A nanobody against a Paenibacillus HPr protein

How does a binder grip a patch where greasy side chains sit among charged and polar ones? That was the problem posed by this HPr family phosphocarrier protein from Paenibacillus. Its helices presented methionine, isoleucine and leucine alongside threonines and basic residues, so a partner had to cover hydrocarbon while accommodating groups that prefer water.

The target sequence: MEKQFTIKNPQGIHARPAGAIMKKATEYANAQIMLEFNGRKVSAKSITGVLTLGMKAGDIITVSAEGDQAAEAIDAVGAVLETVLD

The starting nanobody: QVQLVESGGGLAKPGGSLRLSCVATGTLGEVIELGWYRQAPGKDRELVAEIVYPDRINYADSVKGRFTISRDDAKNAVYLQMSDLKSEDTAVYYCNIKTVSYRGGRPIIDSYWGQGTRVTVSS

Folding the sequences together gives this model.
């Protein structure tokens, strides 16, 4: 199960937005949640993984999940990806 | 150069306590993870406890309820309070700190390790 989301943060995904993504993903304890960009796939629950994707404003990110509440997890994590955090 | 210096290891009896300290020298970048790992003789290095930016704390199941990780940002220090020590806690304990910096917008992750401090728990 997967959906695509567009990064809205003008500065891209630095430590604070990356931390917010990881925190949201960890609320779904029984779901495996992955972010994919430019052929790289990382766990949304890993702050170093999220940071290393190098996501910038306007980038299209694929969010996929398996497990409990996978659809809800995708939407929740995707919403954070499209949130502007300073 | 950044160097991590661990201290506080030593000999303890079962049920005893030790407090490990790790102090970073030099200038750290933006800290995104810091934690303690351990390696027993003949085994792989394993995570014991970590703090993930901004404040998420994780413990290995084997130490939950017995060990507490903490930090002091003013001192660039991370601590591990070990209580109710068991023989299986015998290992060399390593401090790890990961930082992020940006060069041309590209994230650079640096990982720093200490030299290790030995903990021995025996009767």
């Amino acid at each position: 199960m997967e959906k695509q989301f567009t990064i809205k943060n003008p500065q891209g995904i630095h430590a604070r937005p990356a931390g917010a993504i990881m925190k949201k993903a960890t609320e779904y304890a029984n779901a495996q949640i992955m972010l994919e960009f430019n052929g790289r796939k990382v766990s949304a629950k890993s702050i170093t993984g999220v940071l290393t994707l190098g996501m910038k404003a306007g980038d299209i990110i694929t969010v996929s999940a398996e497990g409990d509440q996978a659809a809800e997890a995708i939407d929740a994590v995707g919403a954070v990806l499209e949130t502007v955090l300073d | 150069q950044v160097q991590l210096v661990e201290s506080g290891g030593g000999l303890a009896k079962p049920g005893g306590s030790l407090r490990l300290s790790c102090v970073a020298t030099g200038t750290l970048g933006e800290v995104i993870e810091l934690g303690w790992y351990r390696q027993a003789p003949g085994k792989d290095r394993e995570l014991v406890a970590e703090i993930v930016y901004p404040d998420r704390i994780n413990y290995a199941d084997s130490v939950k309820g017995r060990f507490t990780i903490s930090r002091d940002d003013a001192k660039n220090a991370v601590y591990l309070q070990m209580s109710d020590l068991k023989s299986e806690d015998t290992a060399v304990y390593y401090c790890n700190i990961k930082t992020v910096s940006y060069r041309g917008g590209r994230p650079i992750i640096d990982s720093y390790w200490g030299q290790g401090t030995r903990v021995t728990v025996s009767s």

Structures and outcomes alike came from computation, and none was measured. Numbering ran sequentially along each chain, not by an antibody scheme.

In the starting model, the target's I47 met binder E33 in CDR1 and V52 and Y53 in CDR2. Its L51 met binder I32 in CDR1 and V100, P107 and I109 in CDR3. Binder R56 lay against target M22 and T26, and binder Y102 against target H14.

1. P54I+D55N was predicted to be beneficial for binding, relative to the start. Neither CDR2 position held a steady contact before or after, but the neighbouring Y53 gained a hydrogen bond to the backbone of target R16. Removing a proline and a negative charge may have let the loop settle differently. Both edits were carried forward in the current lead.

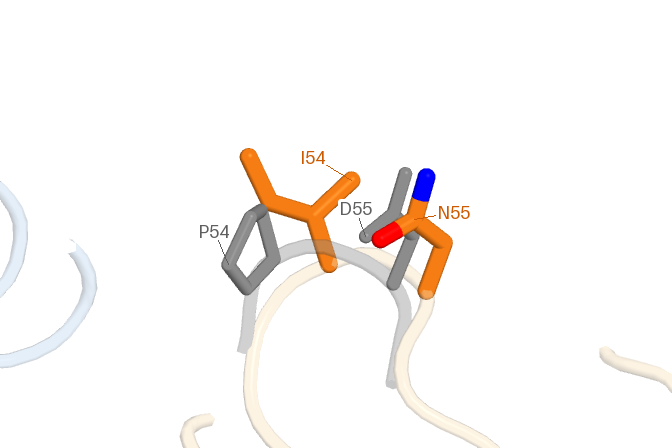
P54I+D55N, with old side chains gray and new ones orange; target residues, blue in close-ups, were too distant to draw here. In every panel, a dashed line is a polar contact in that particular model; the discussion ignores those that don't recur across predictions.

2. The V31I+Y53I mutant performed worse than the current lead in the prediction. Binder V31, in CDR1, had made no lasting contact, whereas Y53 had rested against target A15, R16, G19 and I47. The mutant could not be placed reliably on the target. Losing the ring was a plausible cause, although this pair could not establish it.

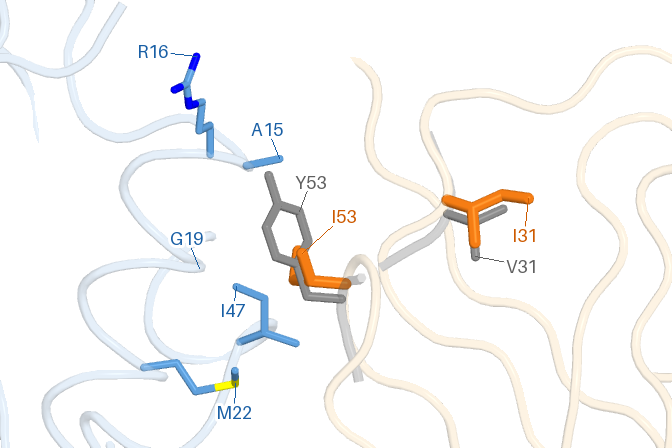
V31I+Y53I, with target A15, R16, G19, M22 and I47.

3. Next came V52W+R56K, and the result was a far looser predicted binder. In CDR2, V52 had touched target I47, and R56 had reached M22 and T26. No convincing complex emerged afterwards. Tryptophan may have been too bulky for the space, but its effect could not be separated from the lysine's.

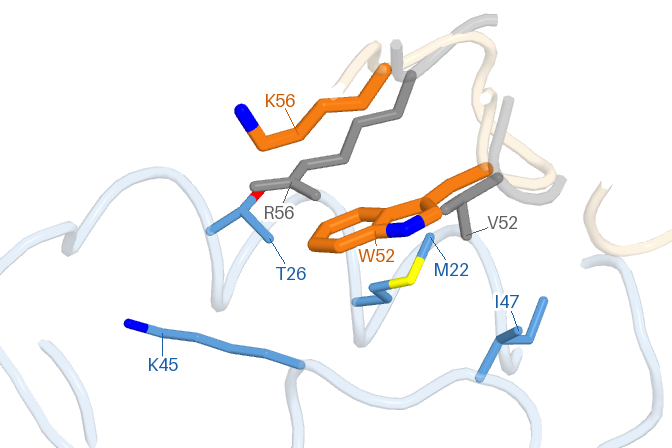
V52W+R56K, with target M22, T26, K45 and I47.

4. The binder with E33R+G105P was a far weaker computed hit than the current lead. E33 had leaned on target I47, while G105 in CDR3 had only grazed target K56, and the mutant had no dependable binding arrangement. A positive charge facing a fairly basic site could have been responsible, as could a stiffened loop.

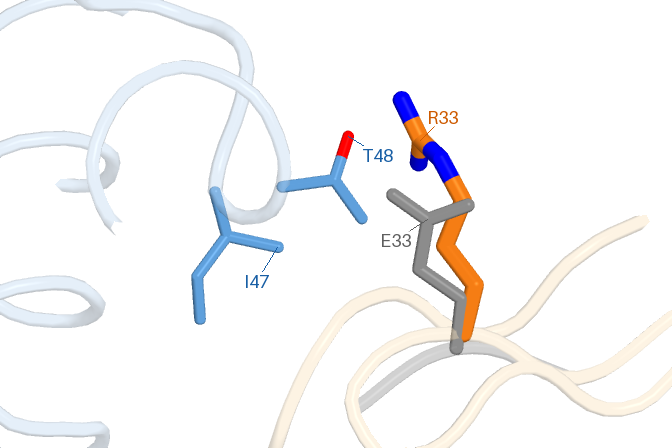
E33R, laid onto the earlier design's pose, with target I47 and T48.

5. Edited by Y53S, the binder was expected to bind far less strongly. The tyrosine had covered target A15, R16, G19 and I47 and hydrogen-bonded to the R16 backbone; with serine, the model found no trustworthy fit. Here the edit stood alone. Serine kept a hydroxyl but lacked the ring, suggesting that the position needed tyrosine's reach and broad surface.

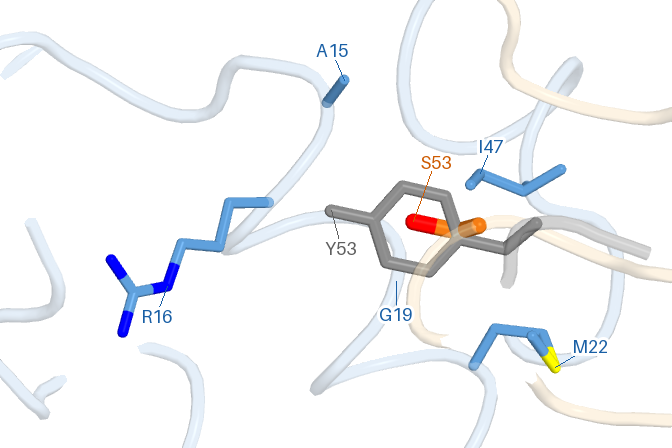
Y53S, with target A15, R16, G19, M22 and I47.

6. V31I was predicted to be neutral for binding. Neither side chain engaged the target steadily, and binder P107 lost its contact with target L51 at no evident cost. This pointed to Y53I as the likelier source of the second mutant's setback. V31I was not kept.

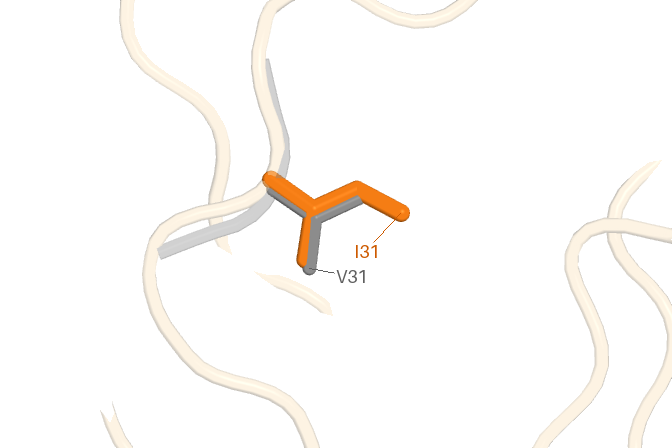
V31I, with no target residue near enough to draw.

7. In the calculations, E33L+Y53F fared far worse than the current lead. Both original residues had touched target I47, and the mutant's placement was too uncertain to read new contacts. The edits removed a carboxylate and a hydroxyl, so one or both polar groups may have mattered even beside a hydrophobic residue. Keeping an aromatic ring was not enough for this pair.

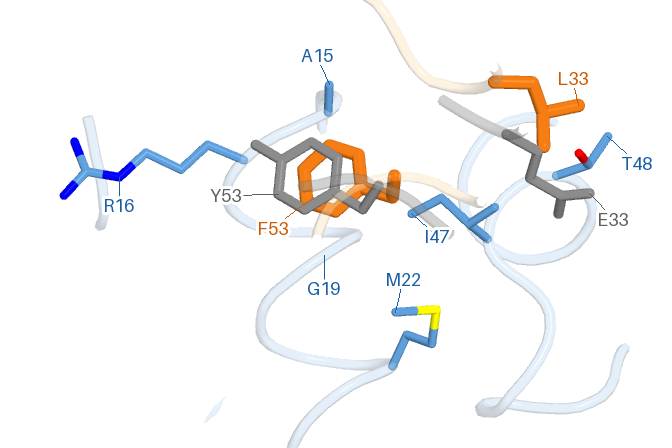
E33L+Y53F, with target A15, R16, G19, M22, I47 and T48.

8. With L34M under evaluation, the modelled binder was about as tight as the current lead. Neither leucine nor methionine at this CDR1 position kept in touch with the target, so exchanging similar hydrophobic residues probably left the binding surface alone. The edit was not retained.

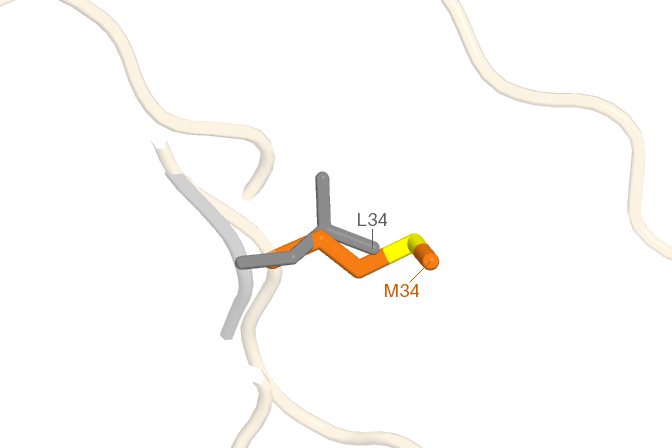
L34M, with no target residue within drawing distance.

9. The binder carrying Y102F+G105F was a comparable predicted hit. In CDR3, F102 kept the contact with target H14 and added L51, while F105 spread over target Q11, G12 and K56, where glycine had only brushed K56. Binder E33 traded its I47 contact for a hydrogen bond to target T48, and binder P107 reached target T52. The added contacts brought no clear gain, and the current lead stood.

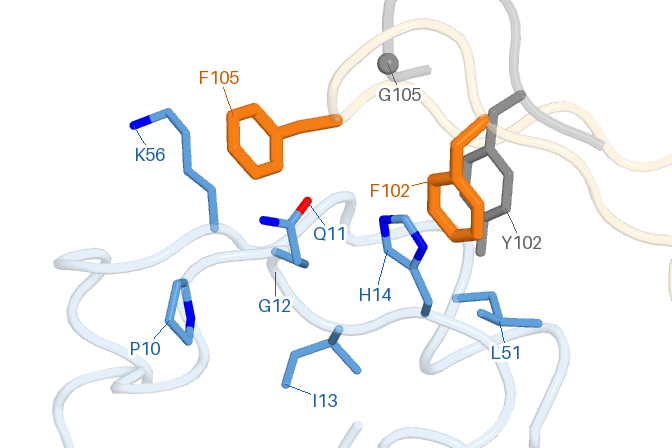
Y102F+G105F, with target Q11, G12, H14, L51 and K56 among the residues drawn.

10. Given R56Y, the binder was expected to bind about as strongly as before. Tyrosine held on to target M22 but let go of T26, and binder Y53 lost its hydrogen bond to target R16. Apparently neither that bond nor a positive charge at position 56 was indispensable. The current lead kept its arginine.

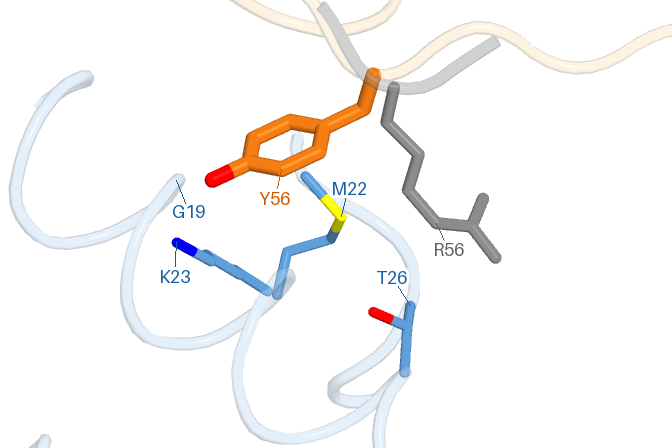
R56Y, with target G19, M22, K23 and T26.

11. P107G was predicted to be highly beneficial, and this mutant became the current lead. Proline had sat against target L51 and G54, whereas glycine formed a backbone-to-backbone hydrogen bond with L51. Glycine offers flexibility and an amide hydrogen that proline lacks, which probably let CDR3 fit the end of the target helix. Binder R106 also gained a hydrogen bond to the target's T52 backbone, and Y102 reached target L51. The improvement came even though R106 approached the like-charged target R40, and binder Y53 lost its bond to R16, R56 its contact with T26, and I109 its contact with L51.

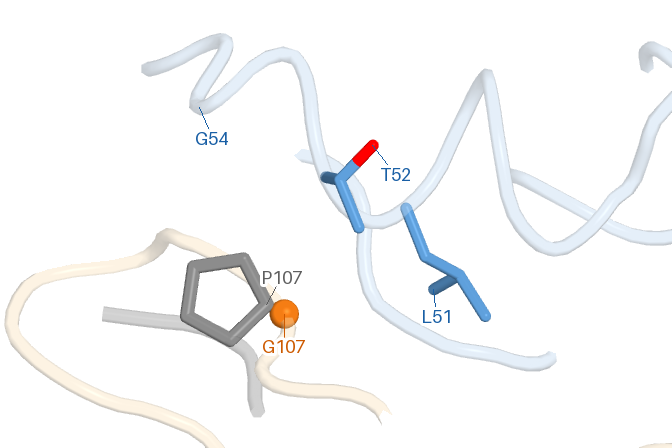
P107G, with target L51, T52 and G54.

12. The R56F+Y102R mutant performed worse computationally than the current lead. F56 touched target M22 and T26, where arginine had touched M22 and K23. R102 stayed against target H14, but gave up L51 and hydrogen-bonded to the backbone of I13 instead of A15. Since an aromatic residue had been tolerated at 56, albeit in an earlier lead, losing the ring at 102 seemed the likelier cause.

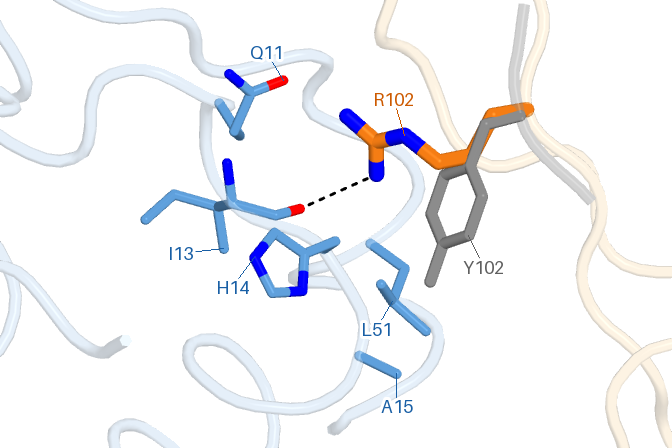
Y102R, with target Q11, I13, H14, A15 and L51.

13. Then came Y53L+V100G, which gave a much looser modelled binder. Y53 had covered target A15, G19 and I47, and V100 had met target L51; the mutant found no credible position. The edits reduced packing surface in both CDR2 and CDR3, so the blame could not be apportioned.

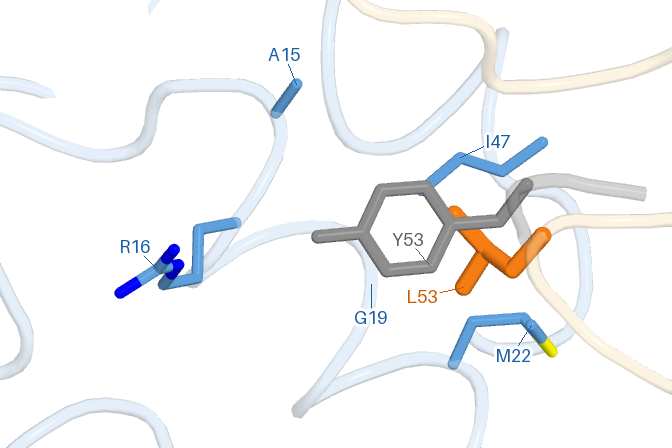
Y53L, with target A15, R16, G19, M22 and I47.

14. The binder with G104P was a weaker predicted hit than the current lead. This CDR3 glycine had only skimmed target K56, and proline made no stable contact. Further along the loop, however, R106 lost both its hydrogen bond to target T52 and its contact with G54. Proline's restricted backbone probably disturbed the shape that positioned R106.

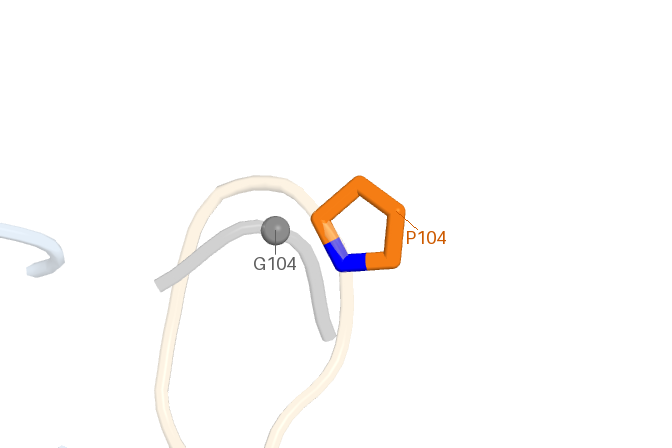
G104P, with no target residue close enough to show.

15. With R106W+G107D, the binder was expected to hold the target far less strongly. The original pair had hydrogen-bonded to the target backbone at T52 and L51, and the mutant could not be positioned with confidence. Aspartate may have crowded the close approach that glycine allowed, or tryptophan may not have fitted.

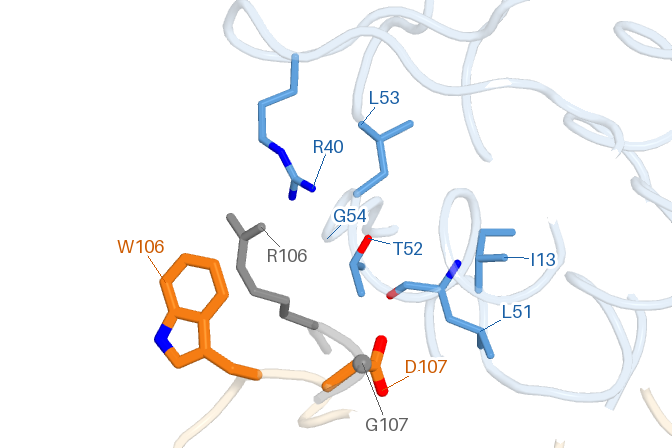
R106W+G107D, laid onto the earlier design's pose, with target I13, R40, L51, T52, L53 and G54.

16. V52M+R56G was predicted to be severely detrimental. V52 had bridged target M22 and I47, but methionine touched only M22, and G56 lost the arginine's contacts with M22 and K23. Binder I32 also slipped off I47. A new hydrogen bond from the binder's G104 backbone to target K56, and renewed contact between I109 and target L51, did not compensate. Thinner packing around CDR2 was a reasonable explanation.

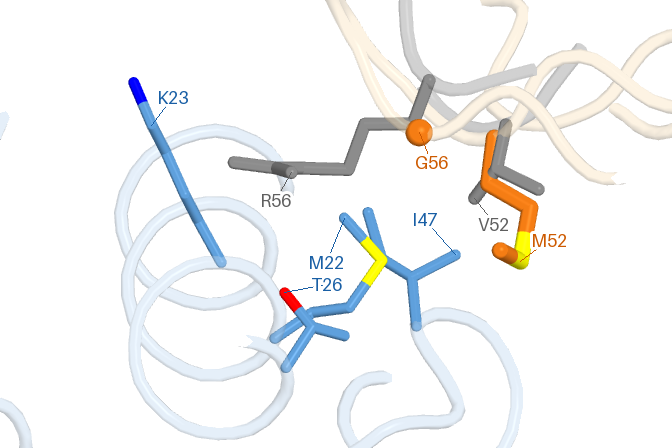
V52M+R56G, with target M22, K23, T26 and I47.

17. Against the target, Y102Q+R106V did worse in the model than the current lead. Q102 merely brushed target I13, H14 and L51, without tyrosine's hydrogen bond to the A15 backbone. V106 still lay against target T52 and G54 and removed the like-charge pairing with R40, but lost the bond to the T52 backbone. Binder E33 also left target T48. These losses apparently outweighed any electrostatic relief.

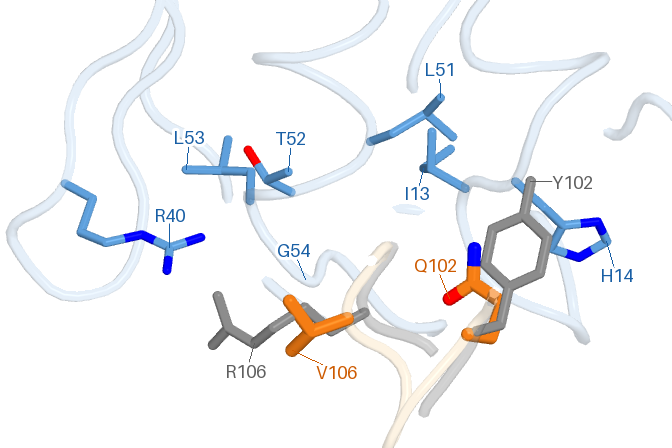
Y102Q+R106V, with target I13, H14, R40, L51, T52, L53 and G54.

The best design overall carried P54I+D55N+P107G. It was predicted to bind far better than the start, with moderate confidence in the modelled interface.

Its sequence: QVQLVESGGGLAKPGGSLRLSCVATGTLGEVIELGWYRQAPGKDRELVAEIVYINRINYADSVKGRFTISRDDAKNAVYLQMSDLKSEDTAVYYCNIKTVSYRGGRGIIDSYWGQGTRVTVSS

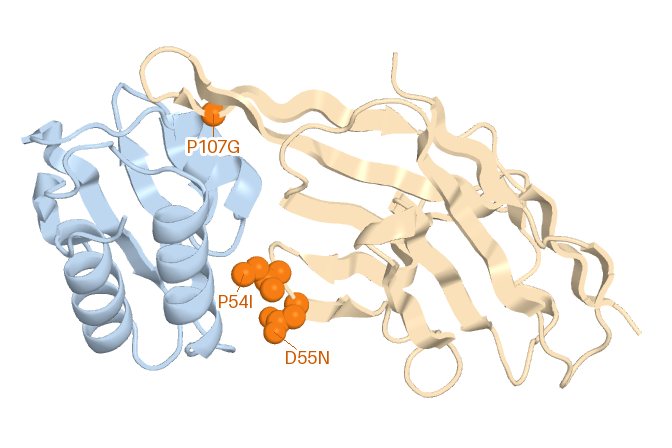
The whole final complex, with the target pale blue, the binder pale orange and the side chains that differ from the start as orange spheres.

So what did this target want? The predictions favored compact hydrophobic side chains at binder positions 32, 52 and 100, covering target M22, I47 and L51 between them. They favored tyrosine at 53, against target A15, G19 and I47, and an aromatic ring at 102, against H14. Position 56 accepted arginine or tyrosine, both large enough to reach target M22. Glutamate remained at 33, beside target I47 and T48, though its replacements were tested only in pairs.

The clearest gain came from glycine at binder position 107, which, along with R106, hydrogen-bonded to the target backbone at L51 and T52. The predictions argued against shrinking Y53 or putting proline at 104. Less certainly, because the edits came in pairs, they also argued against enlarging V52, stripping the side chain from 56 or 100, removing the ring at 102, or replacing R106 and G107.